The target was multidrug-efflux transporter 1 regulator, from the Terrabacteria group.

Target sequence: MENKKLFQIGDVAKMFHISVGSLRRYEQAGLLKPEYTDPETGYRYYSARQFEVLNTIRYLRVLDMPLGQIGEFLGNRDIDVIEAKLLNQKKLIEKKRRELETIECKI

Starting minibinder sequence: MTPEEYKELQEKLIAEGGKRLAELAKKLNLSEEDYRLAKAYVDDNMSVYALSVKDGKIEKSDLEQKINSFMELMEKILKFYEKKRKQ

The predicted pose of the binder on its target:
Amino acid sequence: MENKKLFQIGDVAKMFHISVGSLRRYEQAGLLKPEYTDPETGYRYYSARQFEVLNTIRYLRVLDMPLGQIGEFLGNRDIDVIEAKLLNQKKLIEKKRRELETIECKI
Amino acid sequence: MTPEEYKELQEKLIAEGGKRLAELAKKLNLSEEDYRLAKAYVDDNMSVYALSVKDGKIEKSDLEQKINSFMELMEKILKFYEKKRKQ
Repeated sequence: MENKKLFQIGDVAKMFHISVGSLRRYEQAGLLKPEYTDPETGYRYYSARQFEVLNTIRYLRVLDMPLGQIGEFLGNRDIDVIEAKLLNQKKLIEKKRRELETIECKI
Repeated sequence: MTPEEYKELQEKLIAEGGKRLAELAKKLNLSEEDYRLAKAYVDDNMSVYALSVKDGKIEKSDLEQKINSFMELMEKILKFYEKKRKQ
């Protein structure tokens, strides 16, 4: 039936230890497009070639990159652009850290 | 390909990715935590490459180029974050 192995969205979520909602959010953000979507049921299927993108998203999330920033990162694979995005991410983390310290002072 | 051939390819690629990451970790003096996180990411990506070959999405002959490009990206990410952490 399949000359390519396909995985349902639930199987992918389990495999990568992420929620189905996260996968749908990634699709809506343009980070990840299902390999096949059944036109009658709307069921989403993924292939192994898409797992590289998922691995990258997971790693960048571990590094605290916001989802929107990840979208720009994945859309631009030029190394110079990637460096600029990582520098911006570092600045945002430092800003958030200062904001959290301010909130703790008010509490 | 057979399950044995797939498992052997996967193990080979993980070993290759691990070798390249170890060299990079020495070059950049990565902390243990940074190395552990990067290792998991590299291993997962090598597993994806093995699966991609099994599924016919990439050719075995393209693996070296794919891994080289991946390790270039890896080095850029690690340089960005590693400079902020103790060795």

All structures and effects on binding described here were computed, not measured.

The first design carried L37S and ranked about level with the start, which remained the running best. Leu37, in the binder's second helix, had rested against the target's Val62, whereas serine only grazed Val62 and Tyr59. The binder shifted, bringing its Ile77 onto target Phe73 and moving its Phe80 from target Leu86 and Leu87 to Met65, which may have offset the loss.

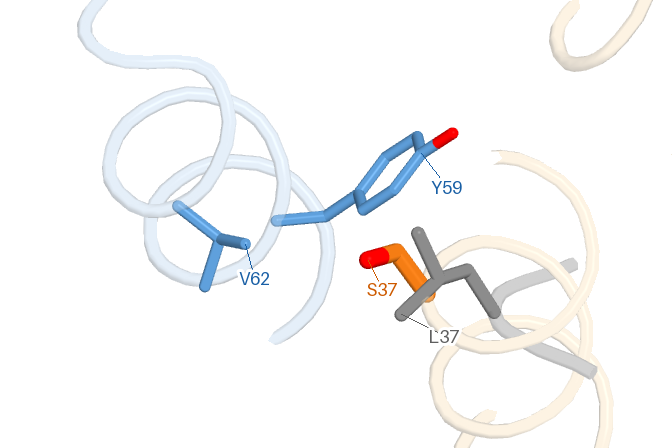
L37S near target Tyr59 and Val62, with the old side chain gray, the new one orange and target residues blue. Each close-up shows one of several predicted models, with close polar atoms joined by dashes; the text counts only contacts that most of the models share.

With N45Y/Y49H, computed binding went down. In the binder's second helix, Asn45 had lightly touched target Glu52 and Asn55, while Tyr49 lay against Glu52 and hydrogen-bonded to it. The variant could not be placed reliably. A shorter histidine might miss that carboxylate, or a ring at position 45 might crowd the interface, but the two effects could not be separated.

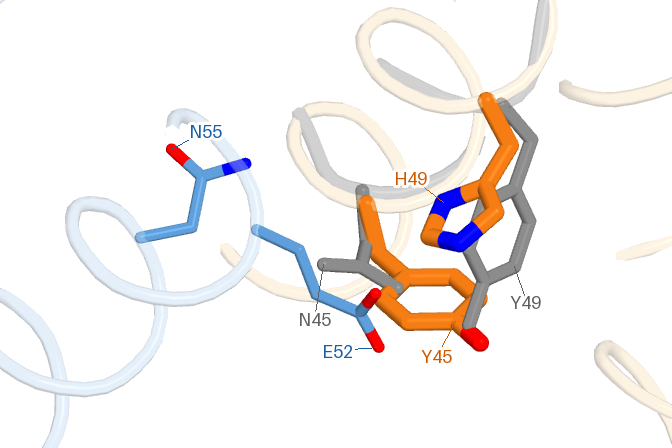
N45Y/Y49H laid onto the earlier pose, with target Glu52 and Asn55.

K84M left predicted binding essentially unchanged. Lys84, near the end of the binder's third helix, had only brushed target Lys90, and methionine did little more with Leu86. Binder Phe80 and Tyr81 lost contact with target Leu87 and Leu86, respectively, at no evident cost.

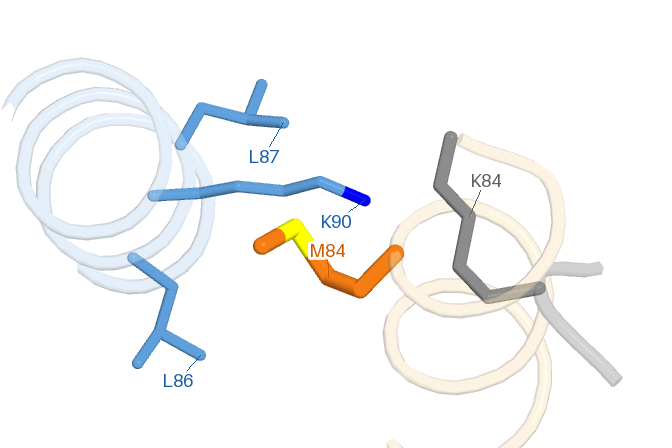
K84M with target Leu86, Leu87 and Lys90, the old binder laid onto the new pose.

The Y41M design was predicted to bind more weakly. From the second helix, binder Tyr41 had nestled against target Asn55, Thr56 and Tyr59 and formed a hydrogen bond with Thr56. No dependable pose emerged with methionine, which is hydrophobic but offers neither a flat ring nor a hydroxyl. Either loss could have mattered.

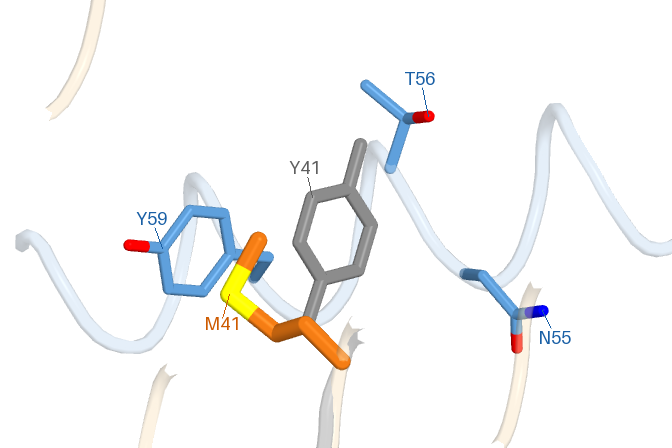
Y41M laid onto the earlier pose, beside target Asn55, Thr56 and Tyr59.

Y41F/F80K ranked worse than the running best. Phenylalanine kept the ring at binder position 41 but dropped the hydroxyl, while lysine put a charge where the third helix's Phe80 had met target Leu86 and Leu87. The binding geometry was uncertain, and either replacement could have been responsible.

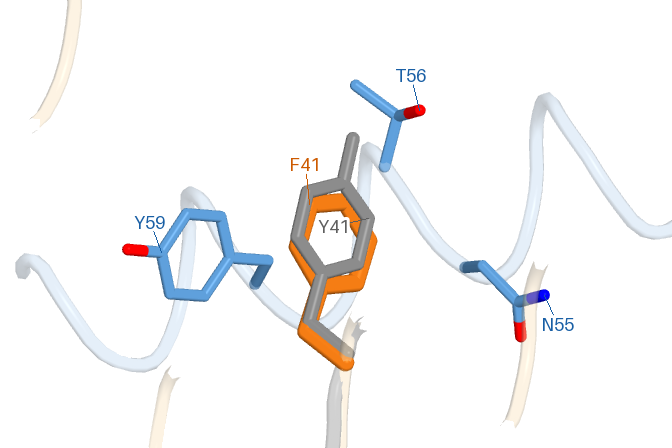
Y41F superposed on the earlier pose, with target Asn55, Thr56 and Tyr59.

Computed binding also fell with Y41F/I77L. Here the loss of the hydroxyl near target Thr56 came with a change of branching at binder Ile77, a third-helix residue that had leaned on target Tyr59. There was no trustworthy pose from which to read new contacts.

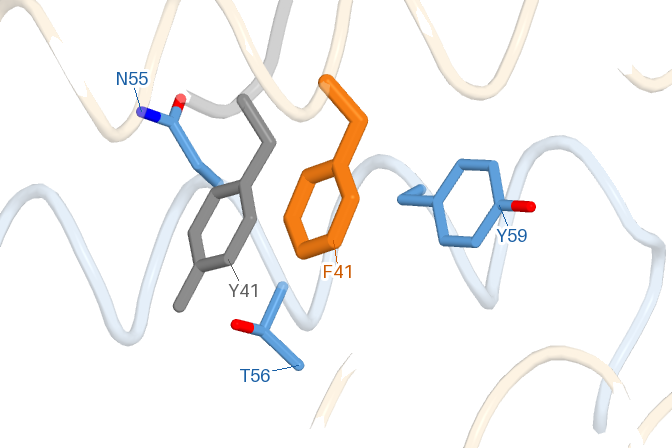
Y41F beside target Asn55, Thr56 and Tyr59.

I77L alone ranked about the same as the start and was not kept. Leucine retained target Tyr59 and also reached Leu60 and Phe73. As the binder shifted, its third helix gained contacts, but its second let go of target Phe51 and lost a backbone hydrogen bond to Asn55. Since this replacement was tolerated, Y41F was probably the costly half of the preceding pair, which suggests that the hydroxyl mattered.

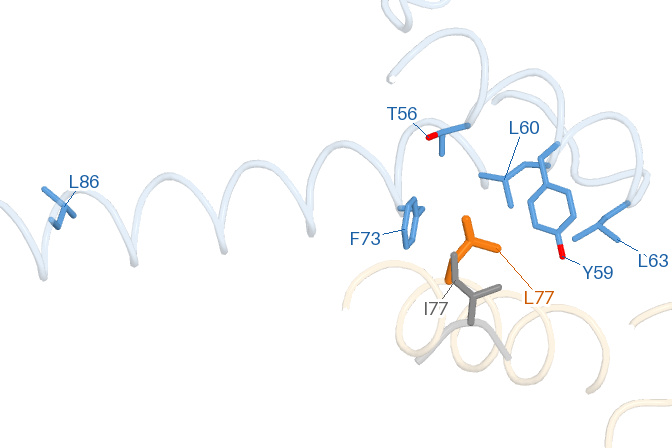
I77L among target Thr56, Tyr59, Leu60, Leu63, Phe73 and Leu86.

D44N was expected neither to help nor to hurt. Asp44, in the binder's second helix, had made a salt bridge to target Arg58 and a backbone hydrogen bond to Asn55, and the neutral amide only skimmed both residues. Binder Tyr41 picked up a backbone hydrogen bond to Asn55, perhaps in compensation. The salt bridge appeared dispensable.

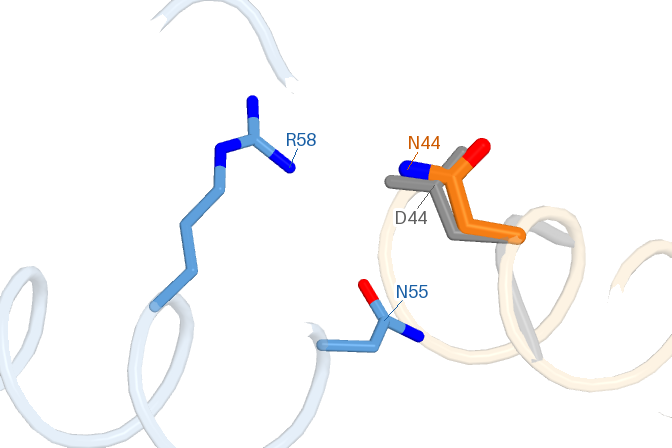
D44N next to target Asn55 and Arg58.

Y41E/D55N lowered computed binding and left the pose unresolved. Binder Asp55, late in the second helix, had made only glancing contact with target Asn3, Lys5 and Ala48. Exchanging the ring of binder Tyr41 for a carboxylate, which is costly to bury, seems the likelier cause, although neither replacement was tried alone.

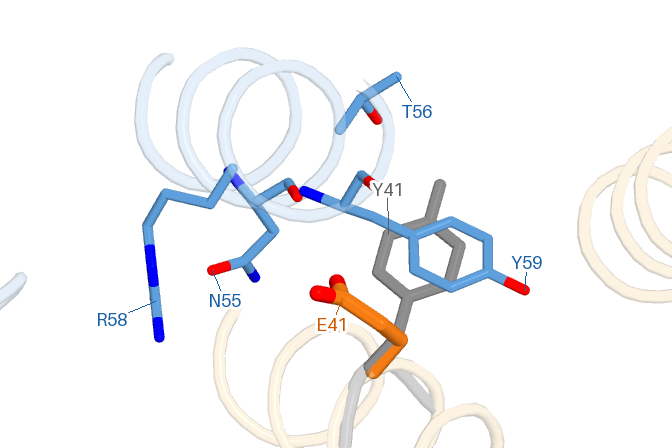
Y41E laid onto the earlier pose, with target Asn55, Thr56, Arg58 and Tyr59.

The I77W design ranked worse, and its position on the target was uncertain. Isoleucine and leucine had both fitted against target Tyr59, so the much larger, rigid indole may have exceeded the room available there.

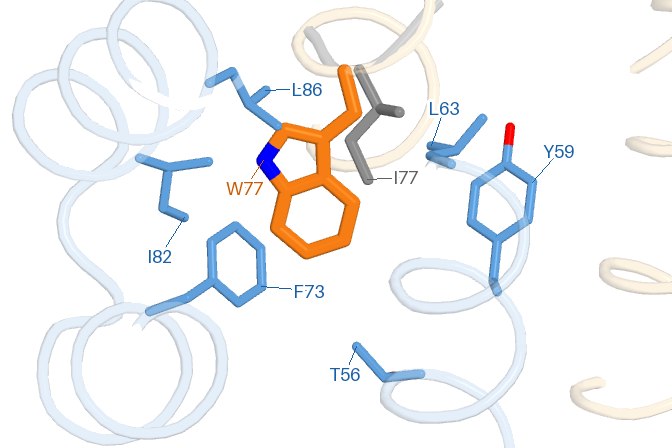
I77W superposed on the earlier pose, among target Thr56, Tyr59, Leu63, Phe73, Ile82 and Leu86.

L37M was expected to hurt binding and gave no reliable pose. Losing leucine's contact with target Val62 is not a sufficient explanation, because serine had largely given it up without penalty. The contacts leave this result unexplained.

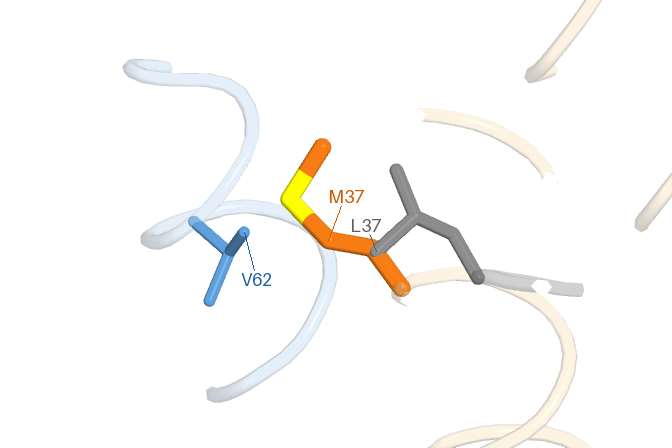
L37M beside target Val62.

With Y41R, the binder was predicted to hold the target more weakly, and no convincing arrangement was found. Arginine can donate hydrogen bonds, but its flexible, charged side chain presumably could not reproduce tyrosine's fit against target Asn55, Thr56 and Tyr59.

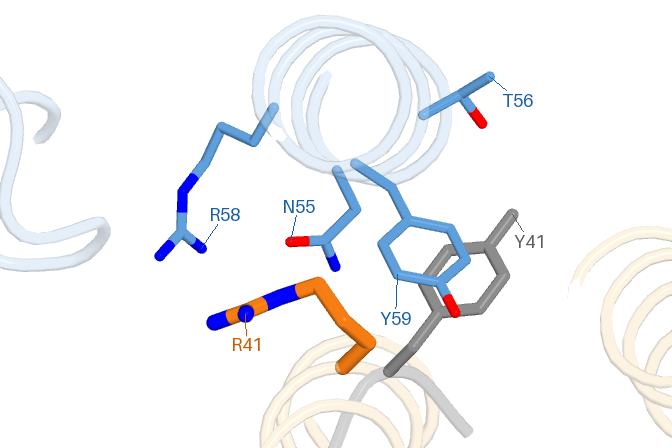
Y41R with target Asn55, Thr56, Arg58 and Tyr59.

S52L raised computed binding, and this design became the running best. Ser52, in the binder's second helix, had hardly reached target Ala48 and Arg49, whereas leucine settled against both. An alanine methyl and the aliphatic stem of an arginine offer nonpolar surface, and covering it probably outweighed the losses elsewhere: binder Asp44's backbone hydrogen bond to target Asn55, and binder Tyr81's contact with target Leu86.

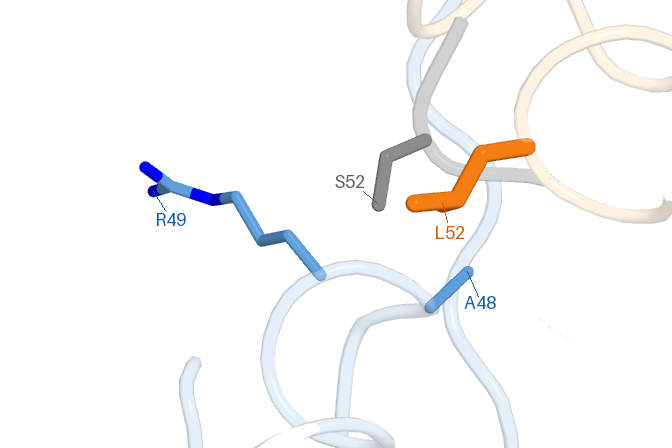
S52L beside target Ala48 and Arg49.

Adding Y41A to the S52L design made it rank worse, with no dependable pose. A methyl group could hardly span target Asn55, Thr56 and Tyr59, and it offers no side-chain hydrogen bond, so the result fitted the other replacements of this tyrosine.

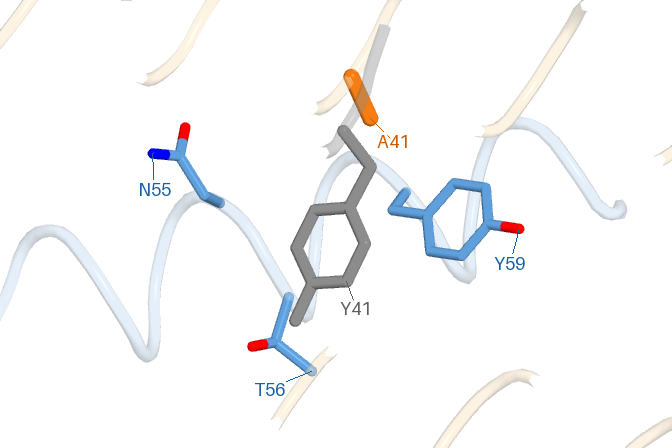
Y41A with target Asn55, Thr56 and Tyr59.

K84G made no appreciable difference to computed binding and was not carried forward. Neither lysine nor glycine at this binder position kept a persistent contact with the target. Binder Leu73 and Phe80 newly met target Arg77 and Gln69, respectively, without net benefit.

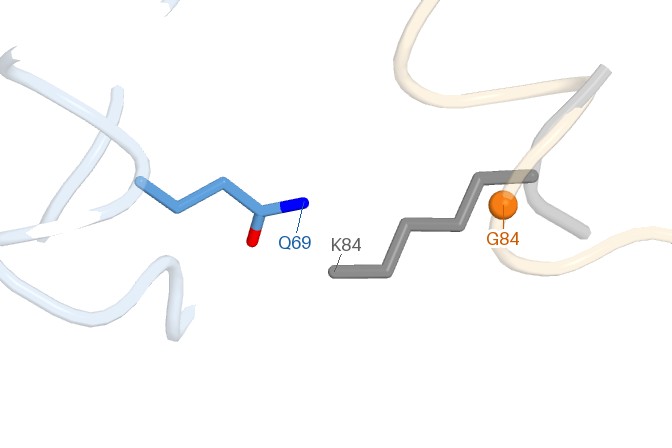
K84G shown with target Gln69.

The K57E design was predicted to bind far more tightly and took over as the running best, with S52L retained. Lys57, in a binder loop, had hydrogen-bonded to the backbone of target Asn3. Glutamate instead lay along target Arg49, forming both a salt bridge and a backbone hydrogen bond with it. Turning a positive charge into a negative one near this arginine plausibly accounts for the large gain.

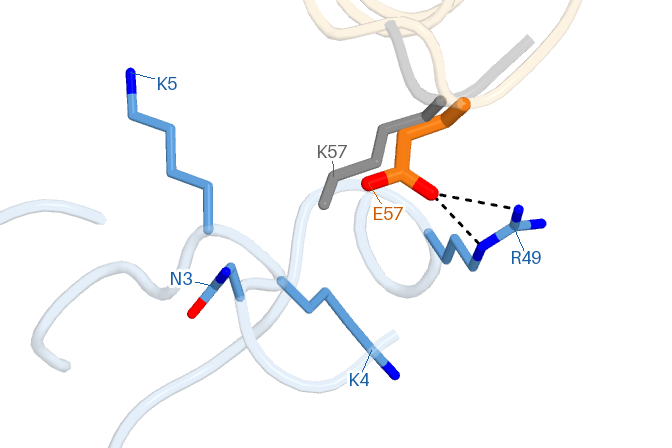
K57E with target Asn3, Lys4, Lys5 and Arg49.

N45W sent computed binding sharply down. Where binder Asn45 had scarcely touched target Glu52 and Asn55, tryptophan pressed against both and against Phe16 and Phe51. The pose moved and other contacts formed, including a salt bridge from binder Asp55 to target Lys5. However, binder Tyr41 lost its hydrogen bond and packing with target Thr56, and binder Tyr49 lost its hydrogen bond to target Glu52. The indole apparently gained its contacts by displacing more valuable ones.

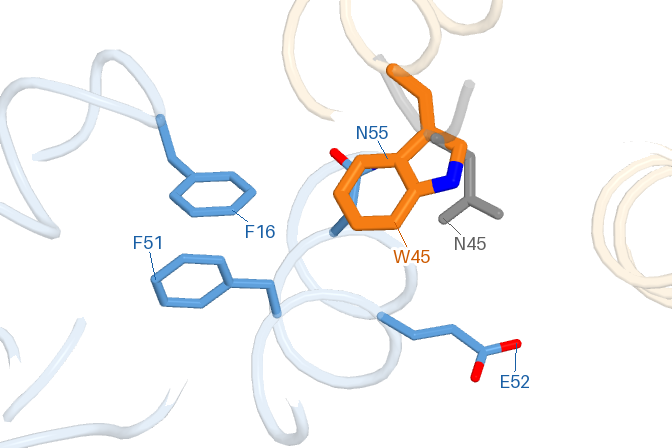
N45W among target Phe16, Phe51, Glu52 and Asn55.

V48I/F80W, made on the S52L/K57E design, ranked better and was kept. In the second helix, binder Val48 had contacted target Phe51, and isoleucine extended this to Phe16, Glu52 and Asn55. In the third, binder Phe80 had rested on target Met65, and tryptophan also covered Gln69 and Phe73. Binder Tyr41 gained a backbone hydrogen bond to target Asn55, and binder Lys76 bonded to the backbone of target Phe73, while binder Leu73 lost touch with that residue. Both larger side chains may have filled spare space, but their contributions were not separated.

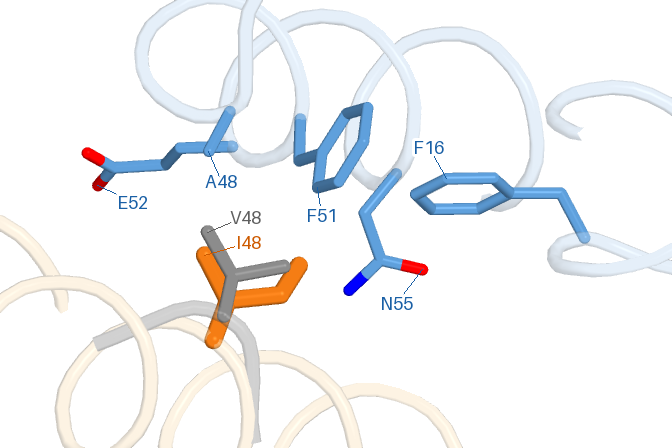
V48I among target Phe16, Ala48, Phe51, Glu52 and Asn55.

The best design overall therefore carried V48I/S52L/K57E/F80W. It ranked far better than the start, and its interface was predicted with confidence.

Final sequence: MTPEEYKELQEKLIAEGGKRLAELAKKLNLSEEDYRLAKAYVDDNMSIYALLVKDGEIEKSDLEQKINSFMELMEKILKWYEKKRKQ

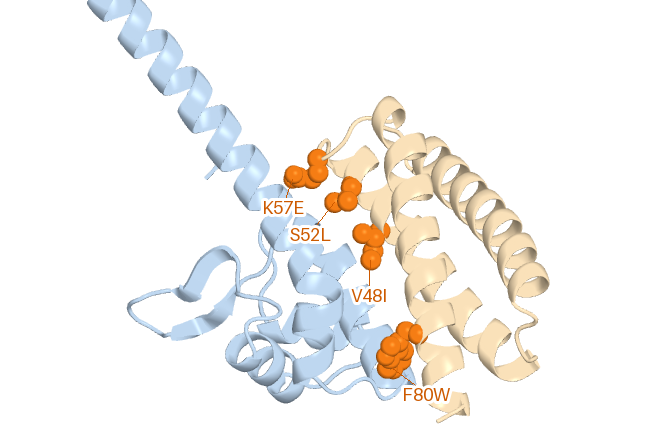
The whole final complex, with the target pale blue, the binder pale orange and the side chains that differ from the start as orange spheres.

Taken together, the predictions favored a binder anchored by Tyr41, with its ring against target Asn55, Thr56 and Tyr59 and a hydrogen bond to Thr56. Every design lacking that tyrosine ranked worse. The clearest gains lay around target Ala48 and Arg49, which were suited by a nonpolar leucine at binder position 52 and, above all, an acidic glutamate at 57. In the final model Glu57 still lay against Arg49, although the salt bridge was no longer evident. Target Glu52 was met by a hydrogen bond from binder Tyr49 and a salt bridge from binder Lys66, neither of which was tested alone.

For the remaining packing, the predictions favored a medium aliphatic side chain at binder position 77, facing target Tyr59, Leu60 and Phe73, and, as a pair, isoleucine at 48 and tryptophan at 80. They were indifferent to the replacements tried at binder positions 44 and 84. They disfavored methionine at 37, tryptophan at 77 and bulky aromatics at 45, where tryptophan added contacts but cost binder Tyr41 and Tyr49 their hydrogen bonds to the target.